An isoleucine on a helix of the GrdX protein from Bacillota offers a binder a hydrophobic foothold, with leucines beside it and charged loops nearby.

The target sequence is: MRYITIVSNNPTVELTSTDIHVTDYGVVPVLERVRDLVHLGHHLLTHPFAGSVKPNENPFRSVVVTKGDLGVDYQSVQIAEGCLEVARRMVKERPYRDFPTQAIKDLQLIDKSLLDSGLESLRMAGKL

The starting minibinder, of 63 residues, is: NDPYYLALVRVLYDWYDGDVDLVASYILESGMPLAQRRRFVEIAEGYIKDPKSQEILRRRLLN

That isoleucine is the target's I110, and the binder's first helix lies across it, while the second helix meets the target loop around S52. Every structure and every effect on binding here is computed, not measured. Each design edits the best so far, called the reference, and is compared with it.

Can Y4->E out-bind the starting reference? No, it is predicted to fall far short. On the binder's first helix, Y4 rests against the target's I110, S113 and L114. With glutamate there is no reliable bound pose, probably because a short, charged side chain covers this largely hydrophobic patch poorly.

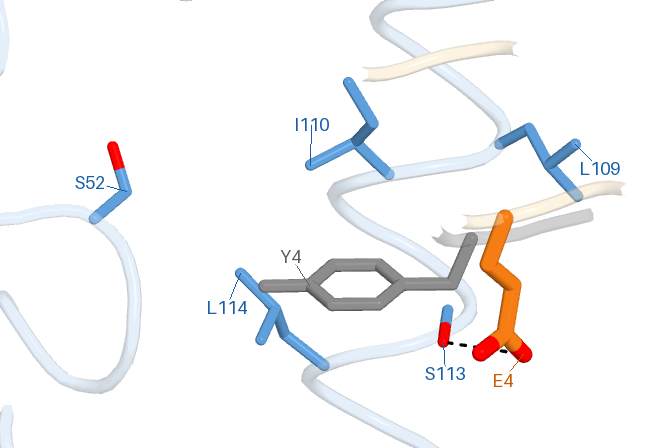
Y4->E near target I110, S113 and L114, with the old side chain gray, the new one orange and target residues blue. Throughout, dashed lines are the polar contacts of just the one model drawn; only those that persist from model to model count as bonds in the text.

The L8->F design and the reference bind about equally: true or false? False; predicted binding is far worse. The binder's L8, on the first helix, only grazes target S52, V53 and I110. Phenylalanine leaves the binder's placement uncertain, which suggests too little room for a rigid ring.

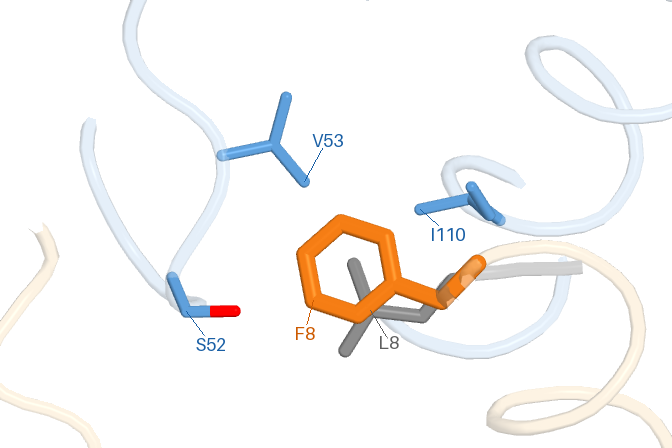
L8->F beside target S52, V53 and I110.

Might Y4->Q be expected to bind more poorly? Yes, much more poorly. Glutamine is neutral, yet it too yields no dependable pose. Losing the ring against target I110 and L114 therefore seems damaging even without an added charge.

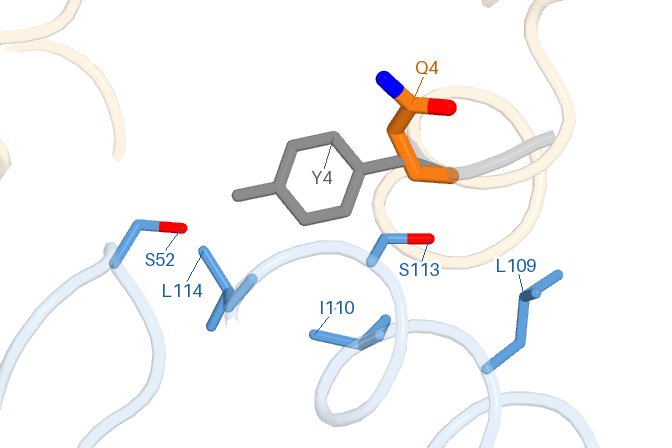
Y4->Q beside target I110, S113 and L114.

What is the predicted effect of R10->V on binding? Negative, and strongly so. R10 reaches from the binder's first helix to form a salt bridge with target D106. Valine has neither the length nor the charge for that, and no convincing complex emerges.

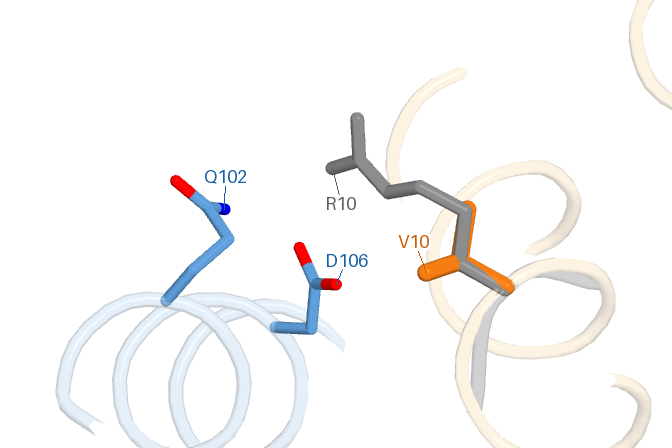
R10->V laid onto the earlier design's pose, with target Q102 and D106.

Is binding gained or reduced with S30->L? Neither; the prediction is about unchanged. On the binder's second helix, serine touches target S52, whereas leucine touches G51, and binder W15 loses contact with target F99. The rearranged contacts apparently balance out, and serine stays.

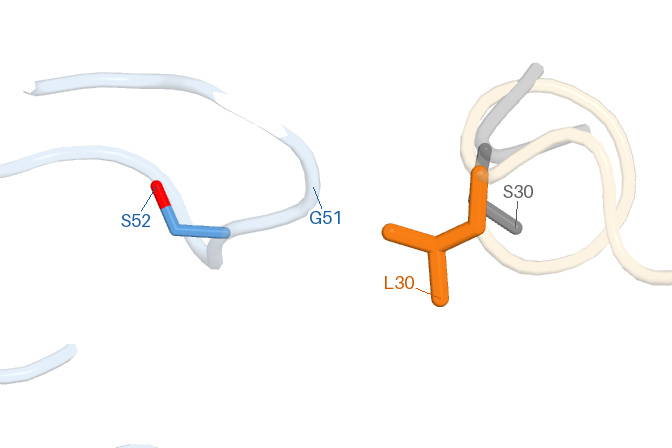
S30->L near target G51 and S52, with the old binder laid onto the new pose.

The M32->T design binds better than the reference: agree or disagree? Disagree; it is modelled as about equal. M32, in a binder loop, merely brushes target S52, and threonine makes no lasting contact. Little seems to be at stake, and methionine remains.

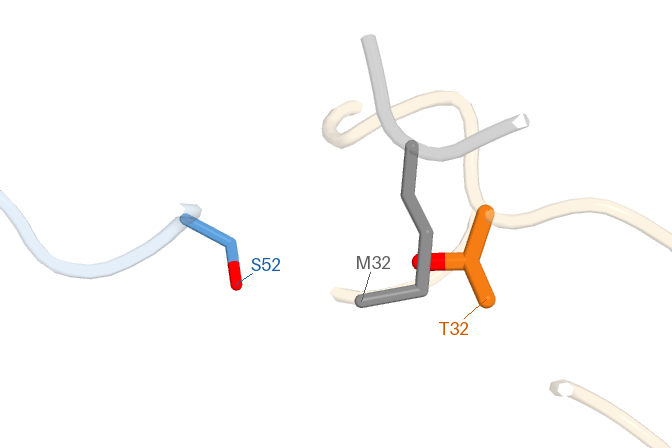
M32->T beside target S52.

Can W15->R out-bind the reference? Yes, it is predicted to. Tryptophan, on the binder's first helix, hydrogen-bonds to target E57, lies against E57, R94, R97 and F99, and has a backbone hydrogen bond to R97. Arginine keeps the packing with E57 and R97 and forms a salt bridge to E57. That pairing plausibly outweighs the lost contacts and the nearby positive charges of R94 and R97. This design becomes the reference.

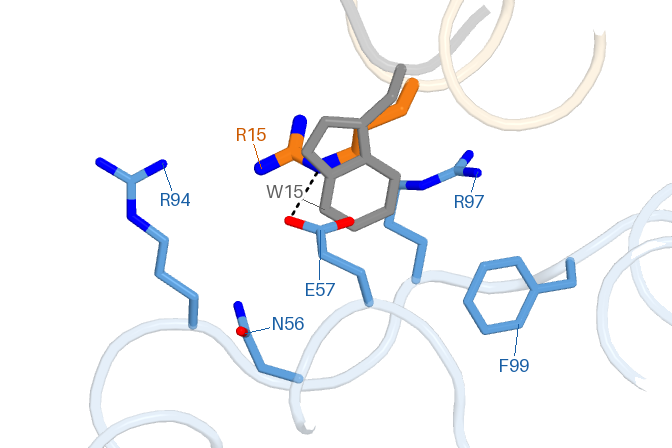
W15->R among target E57, R94, R97 and F99.

Is it true or false that Y4->F binds about as well as the reference? True, by prediction. Phenylalanine covers target I110, S113 and L114 as tyrosine does, although binder Y26 slips off target V53. Set beside glutamate and glutamine, this suggests that the ring matters and the hydroxyl is dispensable. Tyrosine is kept.

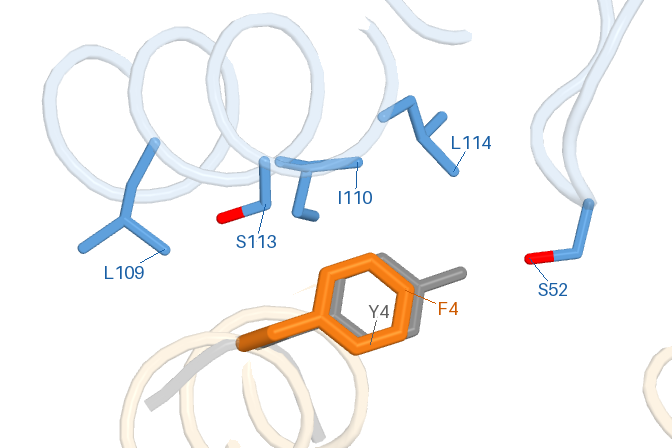
Y4->F beside target I110, S113 and L114.

Should we expect poorer binding from S30->K? Yes, poorer binding is predicted. Lysine preserves serine's contact with target S52 and adds a hydrogen bond to the G51 backbone, so the contacts do not explain the decline.

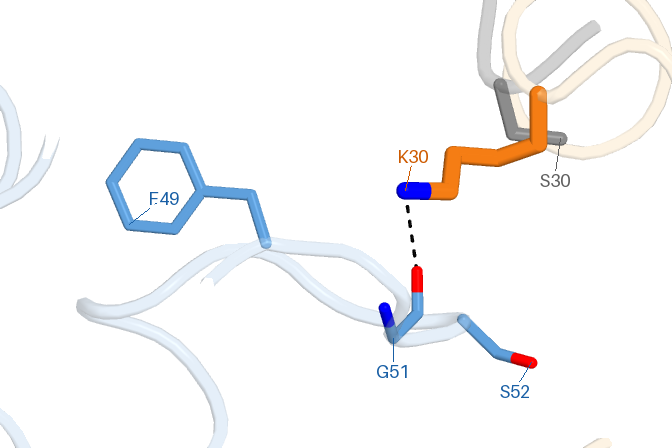
S30->K near target F49, G51 and S52.

What is the computed effect of Y26->F? Negative. Y26, on the binder's second helix, lies along target S52, V53 and K54 and hydrogen-bonds to the backbone of S52 and K54. Phenylalanine retains only the packing against S52, and binder Y4 loses target L114. This hydroxyl appears useful, since exposed loop backbone offers polar partners.

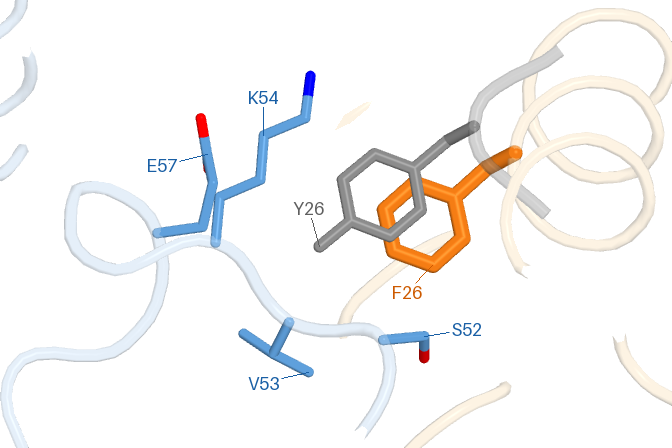
Y26->F beside target S52, V53, K54 and E57.

Is predicted binding gained or reduced with Y26->Q? Gained. Glutamine gives up the ring's packing and the bond to target K54, but hydrogen-bonds to the S52 backbone and to E57. Binder L8 now settles against target S52, and binder S30 hydrogen-bonds to it. A slimmer polar side chain may let the loop sit more snugly. The edit joins R15 in the reference.

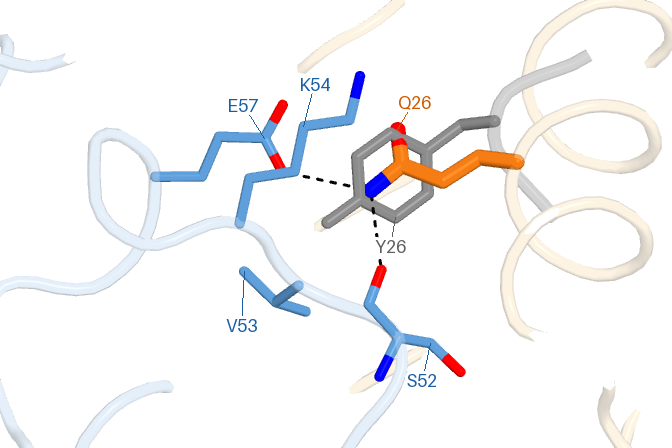
Y26->Q beside target S52, V53, K54 and E57.

Would you agree that P3->A makes a better binder? You should, as it is predicted to bind better. Proline, early in the binder's first helix, rests on target L109, which alanine scarcely reaches. Reduced contact does not explain the gain, though alanine may suit the helix better. The edit is carried forward.

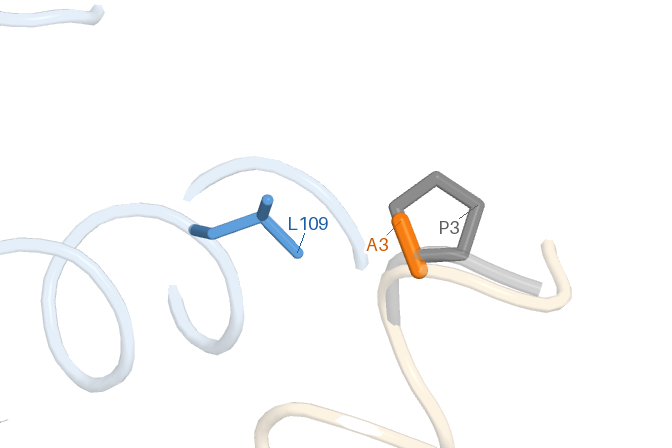
P3->A beside target L109.

Can L8->Q out-bind this reference? No, its modelled binding falls far short. Glutamine lies against target I110 instead of S52, and binder Q26 and S30 lose their hydrogen bonds to S52. New packing of binder R10 and V11 against target D106 does not compensate. Leucine's hydrophobic bulk may help hold the binder against the loop.

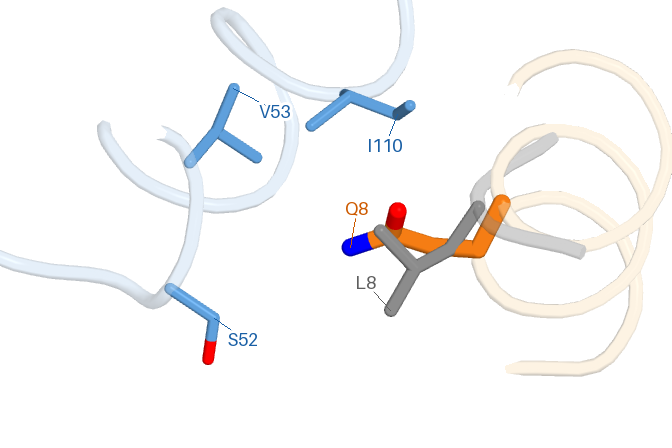
L8->Q beside target S52, V53 and I110.

The R10->Y design ties with the reference: true or false? False; it is expected to bind far worse. Tyrosine cannot replace the salt bridge to target D106, and no trustworthy pose results. With both small valine and large tyrosine faring badly, charge looks like the missing ingredient.

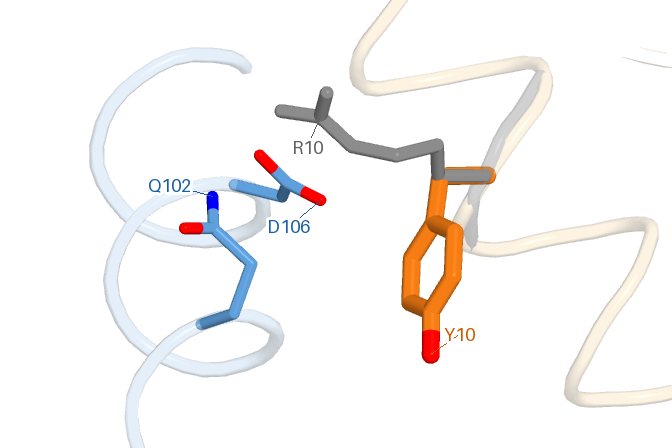
R10->Y laid onto the earlier design's pose, with target Q102 and D106.

Might Q26->F bind more poorly? Yes, a large loss is predicted. Phenylalanine touches target S52 and V53 but cannot make glutamine's hydrogen bonds to S52 and E57. Binder L8 loses its packing on S52, S30 its hydrogen bond, and Y4 its contact with target L114, while binder R10 and V11 pick up target Q102 and D106 respectively. Again, this loop seems to prefer a polar partner.

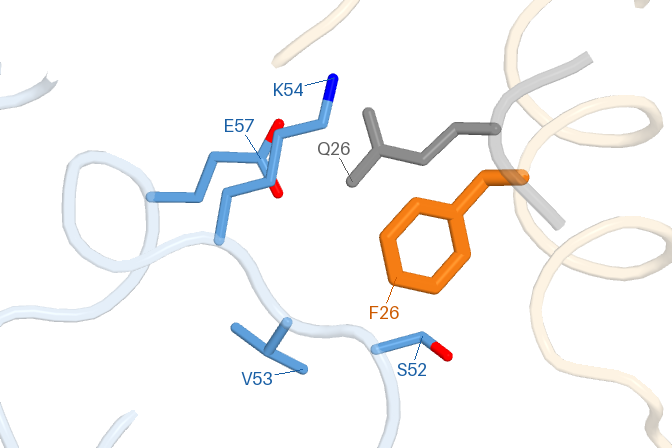
Q26->F beside target S52, V53, K54 and E57.

What word describes the effect of A7->L on predicted binding? Negative, by a wide margin. The methyl group of A7, on the binder's first helix, tucks against target D106 and I110. Leucine gives no settled pose, probably because it pushes the helices apart.

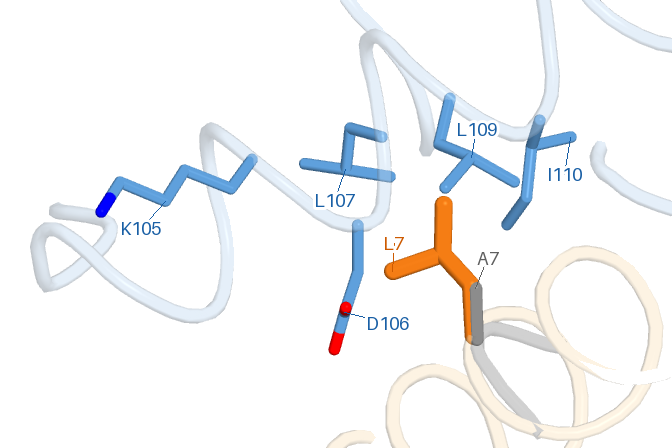
A7->L laid onto the earlier design's pose, with target D106, L107 and I110.

Does A7->R gain binding or reduce it? It greatly reduces predicted binding. Arginine could in principle pair with target D106, but alanine's close fit gives way to an uncertain placement. As with leucine, size is the likely obstacle.

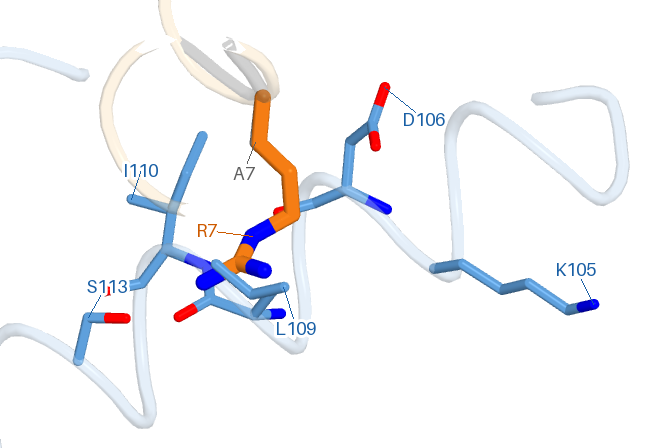
A7->R laid onto the earlier design's pose, with target D106, L109 and I110.

The L8->I design improves on the reference: agree or disagree? Disagree; computed binding is about equal. Isoleucine contacts target I110 in place of S52, and binder Q26 gains contact with target K54. Given phenylalanine and glutamine, the position seems to want a medium-sized aliphatic side chain. Leucine stays.

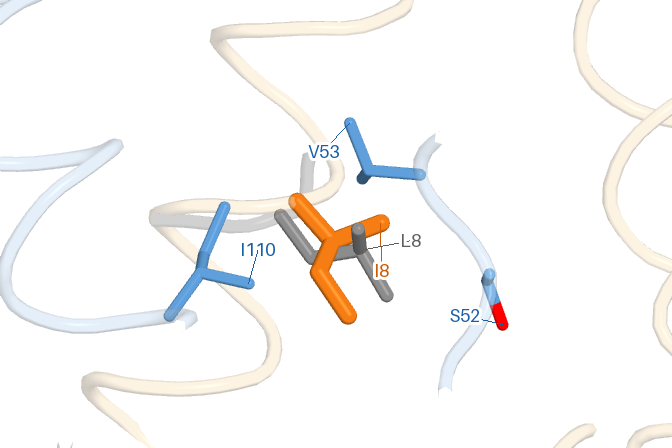
L8->I beside target S52, V53 and I110.

Can Y16->H out-bind the reference? Yes, according to the prediction. At the end of the binder's first helix, tyrosine only skims target E57, and histidine has no persistent target contact. The neighbouring binder residue D17, however, gains a salt bridge to target R97, so the benefit may be indirect. The edit is kept.

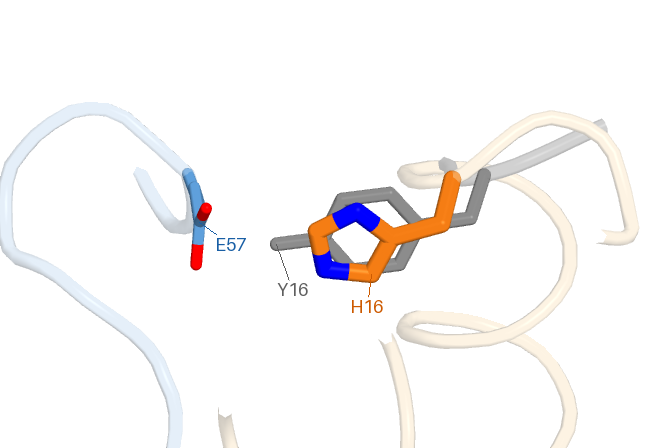
Y16->H beside target E57.

The best design overall is thus P3->A/W15->R/Y16->H/Y26->Q, predicted to bind far better than the start, with a confidently modelled interface.

Its sequence is: NDAYYLALVRVLYDRHDGDVDLVASQILESGMPLAQRRRFVEIAEGYIKDPKSQEILRRRLLN

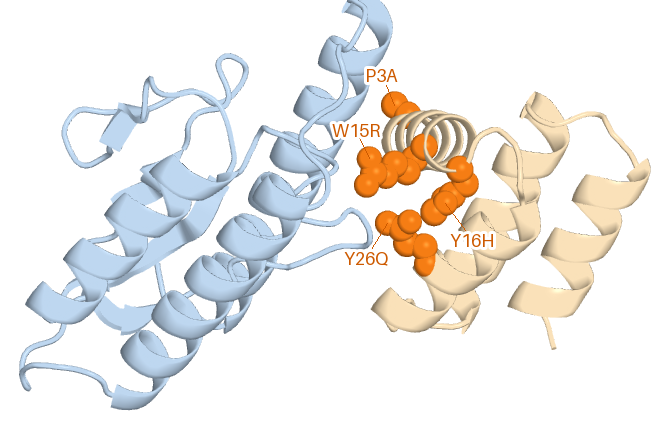
The whole final complex, with the target pale blue, the binder pale orange and side chains that differ from the start as orange spheres.

What, then, does this target want from a binder? Along the target helix, the predictions favor an aromatic ring at binder position 4 over I110 and L114, a small side chain at 7, and arginine at 10 facing D106. Binder V11, never varied, adds packing against target L107 and I110, and alanine is preferred to proline at position 3.

At the target loops, they favor leucine or isoleucine at binder position 8 and glutamine at 26 to hydrogen-bond with S52 and E57, supported by serine at 30. Arginine at binder position 15 pairs with target E57, while binder D14 and D17 pair with target R97 when histidine occupies 16.

The choices to avoid are glutamate or glutamine at 4, bulk at 7, a ring or a polar amide at 8, loss of the charge at 10, a side chain unable to hydrogen-bond at 26, and lysine at 30.